# Minibinder substitutions against a Marinobacter YHS domain-containing (seleno)protein

Target, the YHS domain-containing (seleno)protein from Marinobacter: MGVTWRFASAENRAKFETNPEAYAPVYGGYCAWAVSQGYLAKGDPKHWTVRDGKLYLNYNQDIQDRWLADTENFIRLGNENWPAVLER

Starting minibinder: DEKQFYIEISEEAIEILRELISEEEFSEEAARELRHRFRFLRKAAEKYGLESAFDDITEEQVRKVNTLDELKKYAEKLLTIAEKILEKVKSLQ

Co-folded model of the target and the binder:
Amino acid sequence: MGVTWRFASAENRAKFETNPEAYAPVYGGYCAWAVSQGYLAKGDPKHWTVRDGKLYLNYNQDIQDRWLADTENFIRLGNENWPAVLER
Amino acid sequence: DEKQFYIEISEEAIEILRELISEEEFSEEAARELRHRFRFLRKAAEKYGLESAFDDITEEQVRKVNTLDELKKYAEKLLTIAEKILEKVKSLQ
């Protein structure tokens, strides 16, 4: 996987470099909110969330805020759409 | 408010669709890109009340694209739709 996102701190970068599989974003690094809606948009590493041991990215602050306001439902919808959204 | 998201993704779609229209060879990567832009634009049209823009283009037609002429034809149709969506979203307060 090419590095397409930025880490918030040197510590987070070091953790990623030591164990990249543990910090691979879900949904291939695509925006979690967009996946929940059934389409693809890029994820921005600046707008990350870790929940239940999984790393999610979102497109920008407004989308991250929207996703965080109903995270459980958007994760459910995203999991229903992934990975089929790649082929649709 | 997700307005800025839809503006930026519509602008990106316009850029990509113009690139697809300029392709000199068909590729599966280009066809996949067309399908991804179709899906985004269809959802955006639903959100902003522009569903009728899709009266003449269906997901099945876009999924079946496997020639350069078809790729360009549907990319041109989607480009017109993306421009309508962008104009609509920008006009909202």
């Amino acid at each position: 996987m090419g590095v397409t996102w930025r880490f918030a701190s040197a510590e987070n970068r070091a953790k990623f470099e030591t164990n990249p599989e543990a910090y691979a974003p879900v949904y291939g690094g695509y925006c979690a909110w967009a996946v929940s809606q059934g389409y693809l948009a890029k994820g921005d590493p600046k707008h990350w969330t870790v929940r239940d041991g999984k790393l999610y990215l979102n497109y920008n602050q407004d989308i991250q805020d929207r996703w965080l306001a109903d995270t459980e439902n958007f994760i459910r919808l995203g999991n229903e759409n992934w990975p089929a959204v790649l082929e649709r | 408010d997700e307005k800025q998201f839809y503006i930026e993704i519509s602008e990106e779609a316009i850029e990509i669709l113009r690139e697809l229209i300029s392709e000199e060879e068909f590729s599966e990567e280009a066809a996949r890109e067309l399908r991804h832009r179709f899906r985004f634009l269809r959802k955006a049209a639903e959100k902003y009340g522009l569903e009728s823009a899709f009266d003449d283009i269906t997901e099945e037609q876009v999924r079946k694209v496997n020639t350069l002429d078809e790729l360009k034809k549907y990319a041109e149709k989607l480009l017109t739709i993306a421009e309508k969506i962008l104009e609509k979203v920008k006009s909202l307060q």

Nothing was measured at the bench, so every structure and binding effect here is a computed prediction.

## Variant 1: D1N

The binder's D1, in the N-terminal loop, only grazed target D62. Introducing D1N gave a predicted decline in binding, so the starting design remained the running best. The variant could not be placed reliably on the target, which such a marginal contact did little to explain.

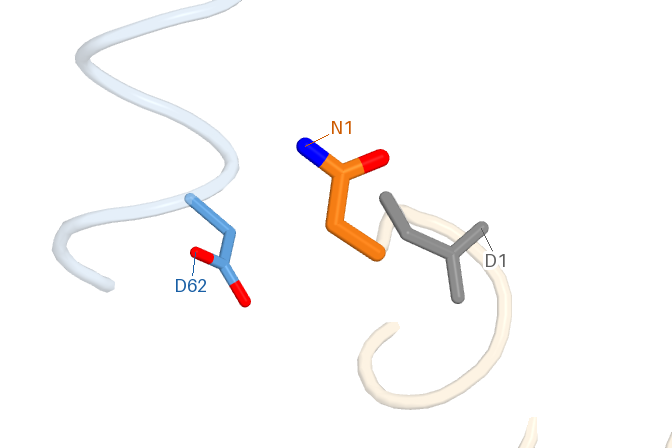
D1N beside target D62, with the old side chain gray, the new one orange and target residues blue. Here and below, any dashes link polar atoms that lie close in one sampled model; the text follows the consensus of the predictions, so the two can differ.

## Variant 2: F40E

F40, in the binder's helix 2, rested against target Y39. Under F40E, modelled binding was worse, and the substitution was dropped. No dependable pose emerged, probably because a carboxylate is costly to bury and a poor replacement for ring-to-ring packing.

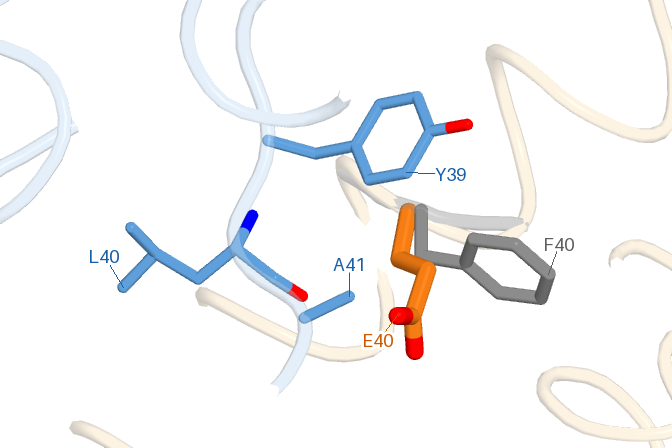
F40E laid onto the earlier design's pose, near target Y39, L40 and A41.

## Variant 3: F5M and Y6M

In the binder's helix 1, F5 nestled among target W33, Y39, A41, Y59 and I63, while Y6 hydrogen-bonded to Y39. Predicted affinity after F5M and Y6M stood below that of the running best, and neither was kept. The binding geometry became uncertain. Trading rigid rings for flexible chains may have loosened the fit, but the blame could not be divided between them.

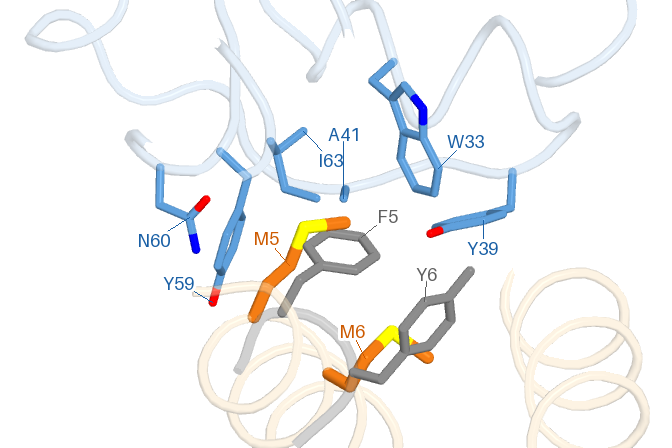
F5M and Y6M with target W33, Y39, A41, Y59, N60 and I63.

## Variant 4: F5Y

F5Y added a hydroxyl to the binder ring in that same largely aromatic pocket. The thing to know is that it weakened the predicted interaction, so F5 stayed. The model settled on no clear pose. Perhaps the pocket had no room or hydrogen-bond partner for the hydroxyl.

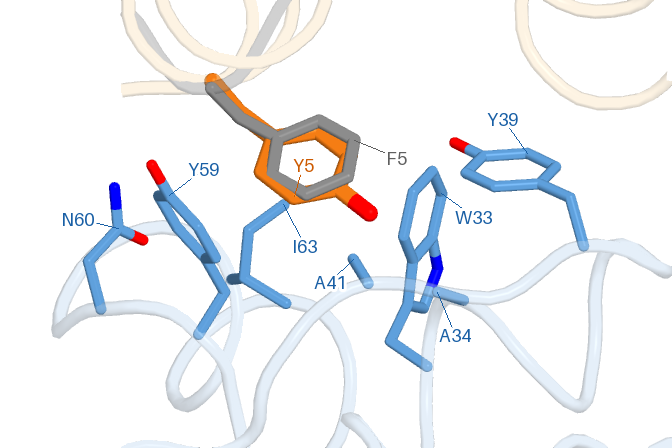
F5Y overlaid on the earlier pose, among target W33, A34, Y39, A41, Y59, N60 and I63.

## Variant 5: D1E and F5L

D1E lengthened the binder acid that brushed target D62, and F5L replaced the ring lying between target W33, Y59 and their neighbours. Together they seemed to hurt modelled binding and were discarded. Placement was again unreliable. Leucine may have underfilled the pocket, though this pair could not isolate that effect.

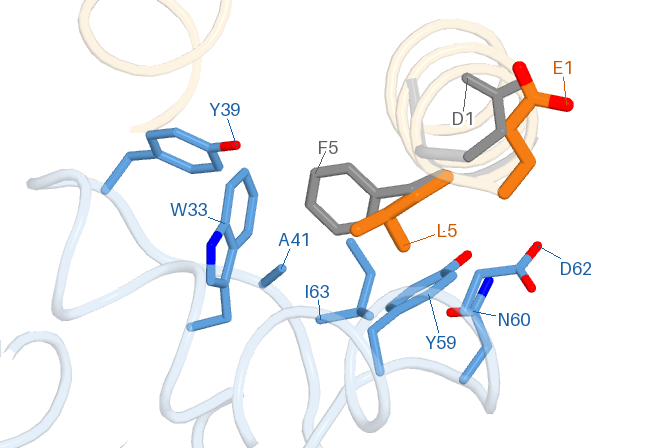
D1E and F5L overlaid on the earlier pose, with target residues including W33, Y39, Y59 and D62.

## Variant 6: Y6V

Y6V put a short, branched side chain where the binder's tyrosine had hydrogen-bonded to target Y39. The predicted effect was weaker binding, so the running best held. No trustworthy complex formed in the model. Valine probably reached too little of the target, and it is also a poor helix former.

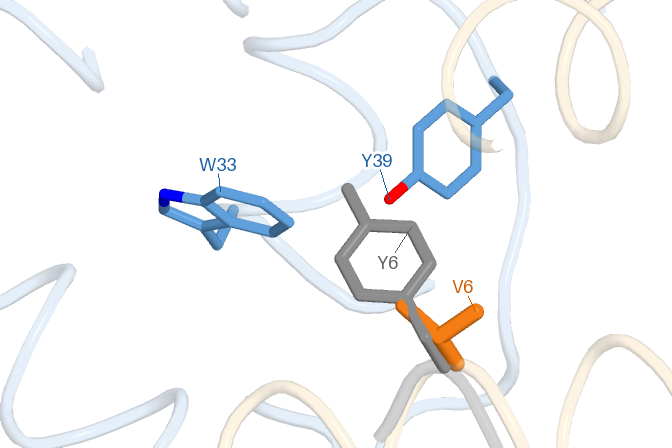
Y6V near target W33 and Y39.

## Variant 7: H36L

H36, in the binder's helix 2, lay against target L40 and hydrogen-bonded to the backbone of L86. Introducing H36L brought a decline in computed binding, and it was set aside. The pose was left in doubt. Leucine could plausibly pack against L40, but it had no polar group to offer the target's backbone.

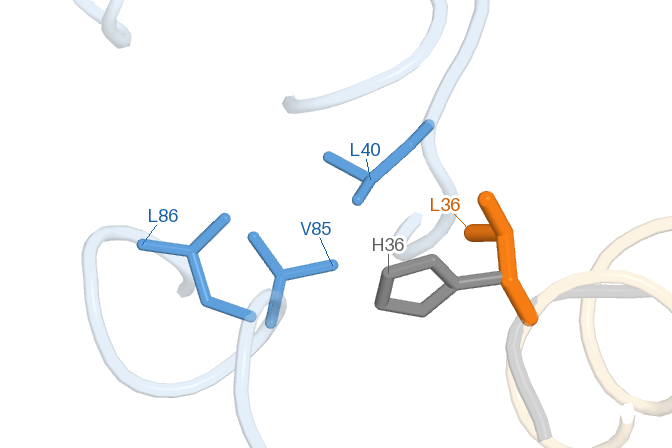
H36L superimposed on the earlier pose, beside target L40, V85 and L86.

## Variant 8: E8I

The binder's E8, in helix 1, both leaned on target Y59 and hydrogen-bonded to it. Under E8I, predicted binding was worse, so glutamate stayed. The variant found no convincing placement, perhaps because isoleucine could not accept a hydrogen bond from the tyrosine.

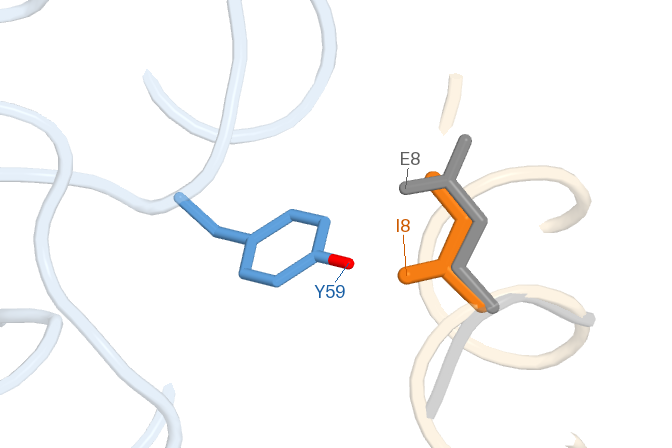
E8I superimposed on the earlier pose, next to target Y59.

## Variant 9: Y6F

Y6F removed just the hydroxyl from the binder tyrosine that hydrogen-bonded to target Y39. Predicted affinity stood far above that of the running best, and this variant took its place.

F6 gave up the hydrogen bond and packed against target W33. Since valine had also lacked the hydroxyl and fared poorly, the gain likely required a large nonpolar ring that could settle against the tryptophan. A hydrogen bond is not always worth preserving, because its partners must first give up their bonds to water.

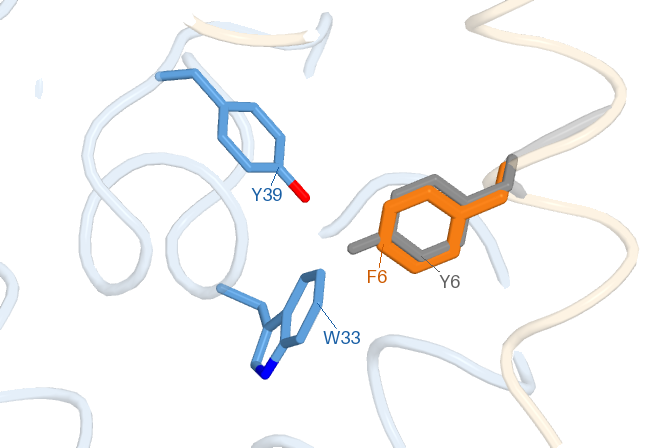
Y6F with target W33 and Y39.

## Variant 10: F5L

With F6 now in place, F5L was tried alone at the binder position contacting target W33, Y39, A41, Y59 and I63. It greatly weakened the modelled interaction and was rejected. No reliable pose remained. Together with F5Y, this suggested a pocket suited to a flat, full-sized ring without a polar tip.

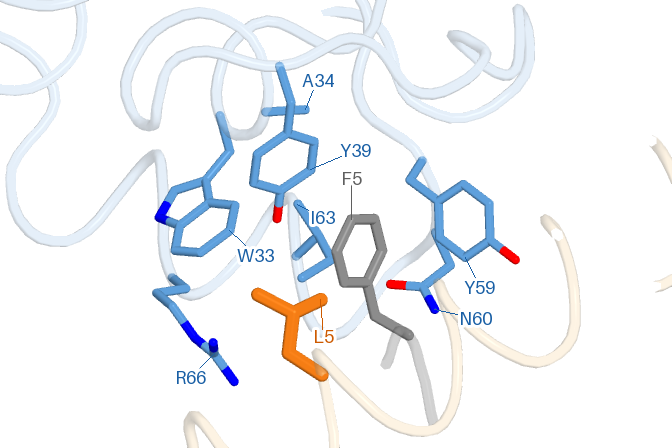
F5L among target W33, A34, Y39, Y59, N60, I63 and R66.

## Variant 11: E28K and H36Q

Both positions lay in the binder's helix 2. E28 had no lasting contact with the target, whereas H36 touched target L40 and bonded to the L86 backbone. E28K with H36Q seemed to help predicted binding, and the pair became part of the running best.

K28 made no persistent contact either. Q36 kept the L40 packing and hydrogen-bonded to the backbone of target V85 instead. Elsewhere, binder R35 gained a hydrogen bond to the target's E87 backbone, while binder E2 stopped packing against target R66. Unlike leucine, glutamine could still bond to backbone, which may have mattered, but neither substitution could be credited alone.

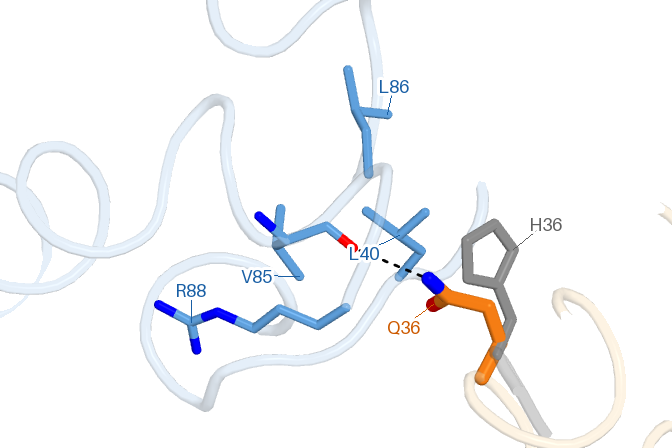
H36Q with target L40, V85, L86 and R88.

## Variant 12: K47L

K47, in the binder's helix 2, had sat near target R66, positive charge beside positive charge. The predicted effect of K47L was much weaker binding, so lysine was retained. L47 made no consistent target contact. Removing a repulsion might have been expected to help, and the contacts did not explain the loss.

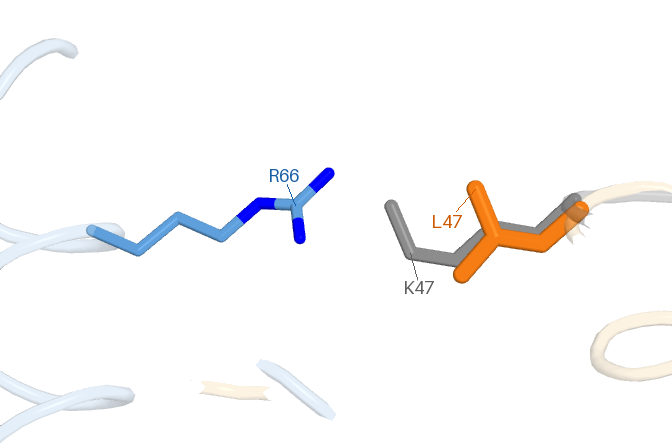
K47L near target R66.

## Variant 13: F40K

F40K placed a positive charge where the binder's ring met target Y39. Introducing it produced a steep decline in predicted binding, and F40 stayed. The model could not position the variant with confidence. With both glutamate and lysine faring poorly, the likely need here was nonpolar packing rather than either charge.

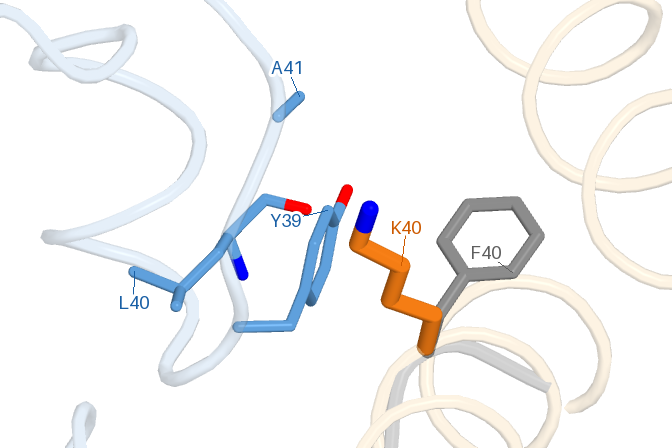
F40K laid onto the earlier pose, near target Y39, L40 and A41.

## Variant 14: K43A

The binder's K43, in helix 2, lay against target Q37 and Y39. Under K43A, modelled binding was essentially unaffected, and the running best was unchanged. A43 still touched Y39 but no longer Q37, and binder E2 regained its packing on target R66. Either the lysine's extra reach contributed little or these changes offset each other.

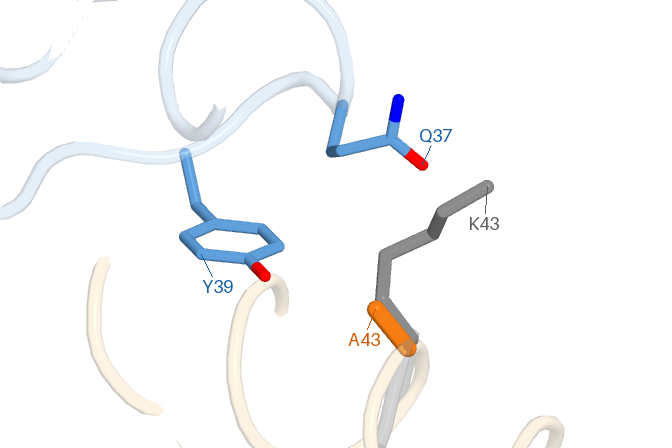
K43A beside target Q37 and Y39.

## Variant 15: I9M

I9, in the binder's helix 1, packed against target Y59. Computed affinity after I9M stood above that of the running best, and the substitution was carried forward.

M9 contacted target A41 instead, and binder E2 again packed against target R66. That E2 contact had also returned with K43A without any net gain, so the likelier explanation was that the longer, unbranched methionine fitted better beside A41.

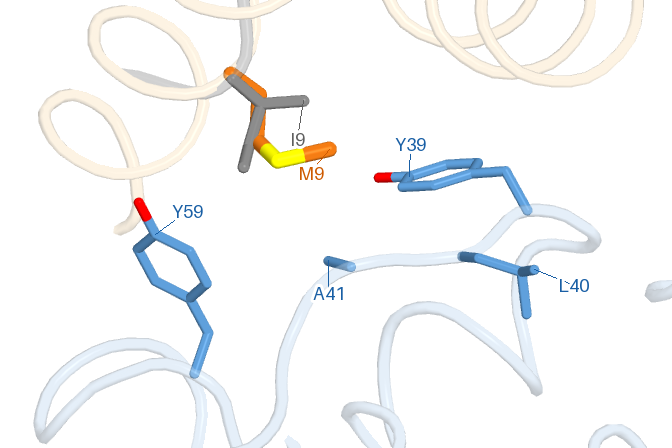
I9M with target Y39, L40, A41 and Y59.

## Variant 16: K43Q

K43Q put a neutral amide in place of the binder lysine resting on target Q37 and Y39. It weakened the predicted interaction and was not adopted.

Q43 kept the Y39 contact and hydrogen-bonded to the Q37 backbone. Binder Q36 gained a bond to the target's L40 backbone, while binder K47 moved close to the like-charged target R66. Alanine had been tolerated, so losing lysine's charge was an unlikely cause. The new bonds may not have repaid their desolvation cost or that repulsion.

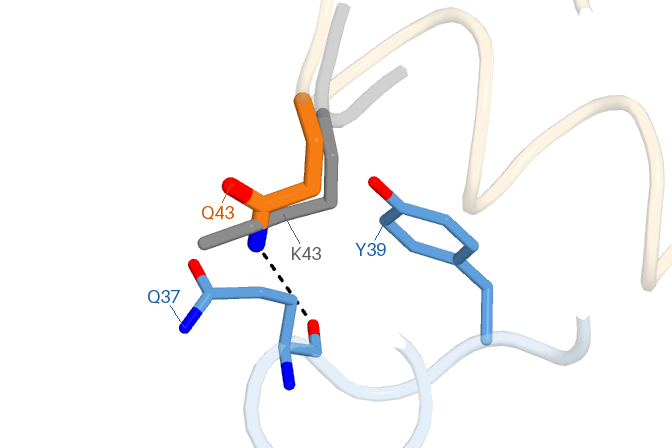
K43Q beside target Q37 and Y39.

## The final design

The best design overall was variant 15, carrying Y6F, I9M, E28K and H36Q. Its predicted binding was far better than the starting design's, and its interface was modelled with confidence.

Final sequence: DEKQFFIEMSEEAIEILRELISEEEFSKEAARELRQRFRFLRKAAEKYGLESAFDDITEEQVRKVNTLDELKKYAEKLLTIAEKILEKVKSLQ

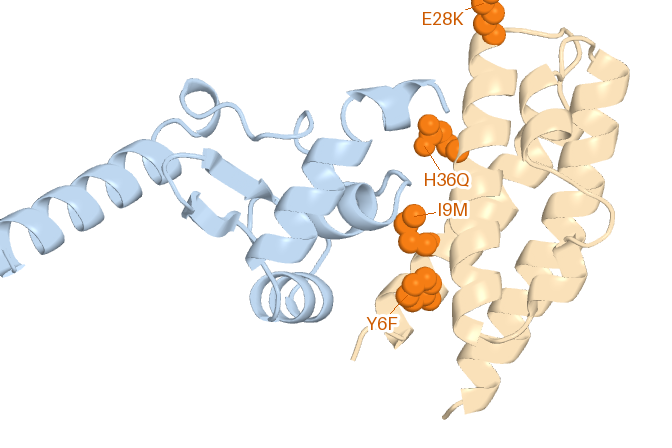
The whole final complex, with the target pale blue, the binder pale orange and side chains that differ from the start as orange spheres.

## What this target wants from a binder

The predictions favored a nonpolar, mainly aromatic core: binder F5 in the pocket of target W33, Y39, A41, Y59 and I63, F6 against W33, and F40 against Y39. Flexible methionine suited binder position 9, beside target A41.

Around that core, they favored side chains able to hydrogen-bond, with binder E8 at target Y59 and Q36 at the V85 backbone, though Q36 was only tested alongside K28. Binder E2 formed a salt bridge with target R66, and binder R35 and R39 bonded to target backbone at E87/R88 and G38 respectively, but none of these was varied.

The choices to avoid, by these predictions, were leucine or tyrosine at binder position 5, valine or tyrosine at 6, either charge at 40, and aliphatic replacements at 8 or 36. Position 43 tolerated alanine but not glutamine, and D1 and K47 were best left alone for reasons the contacts did not reveal.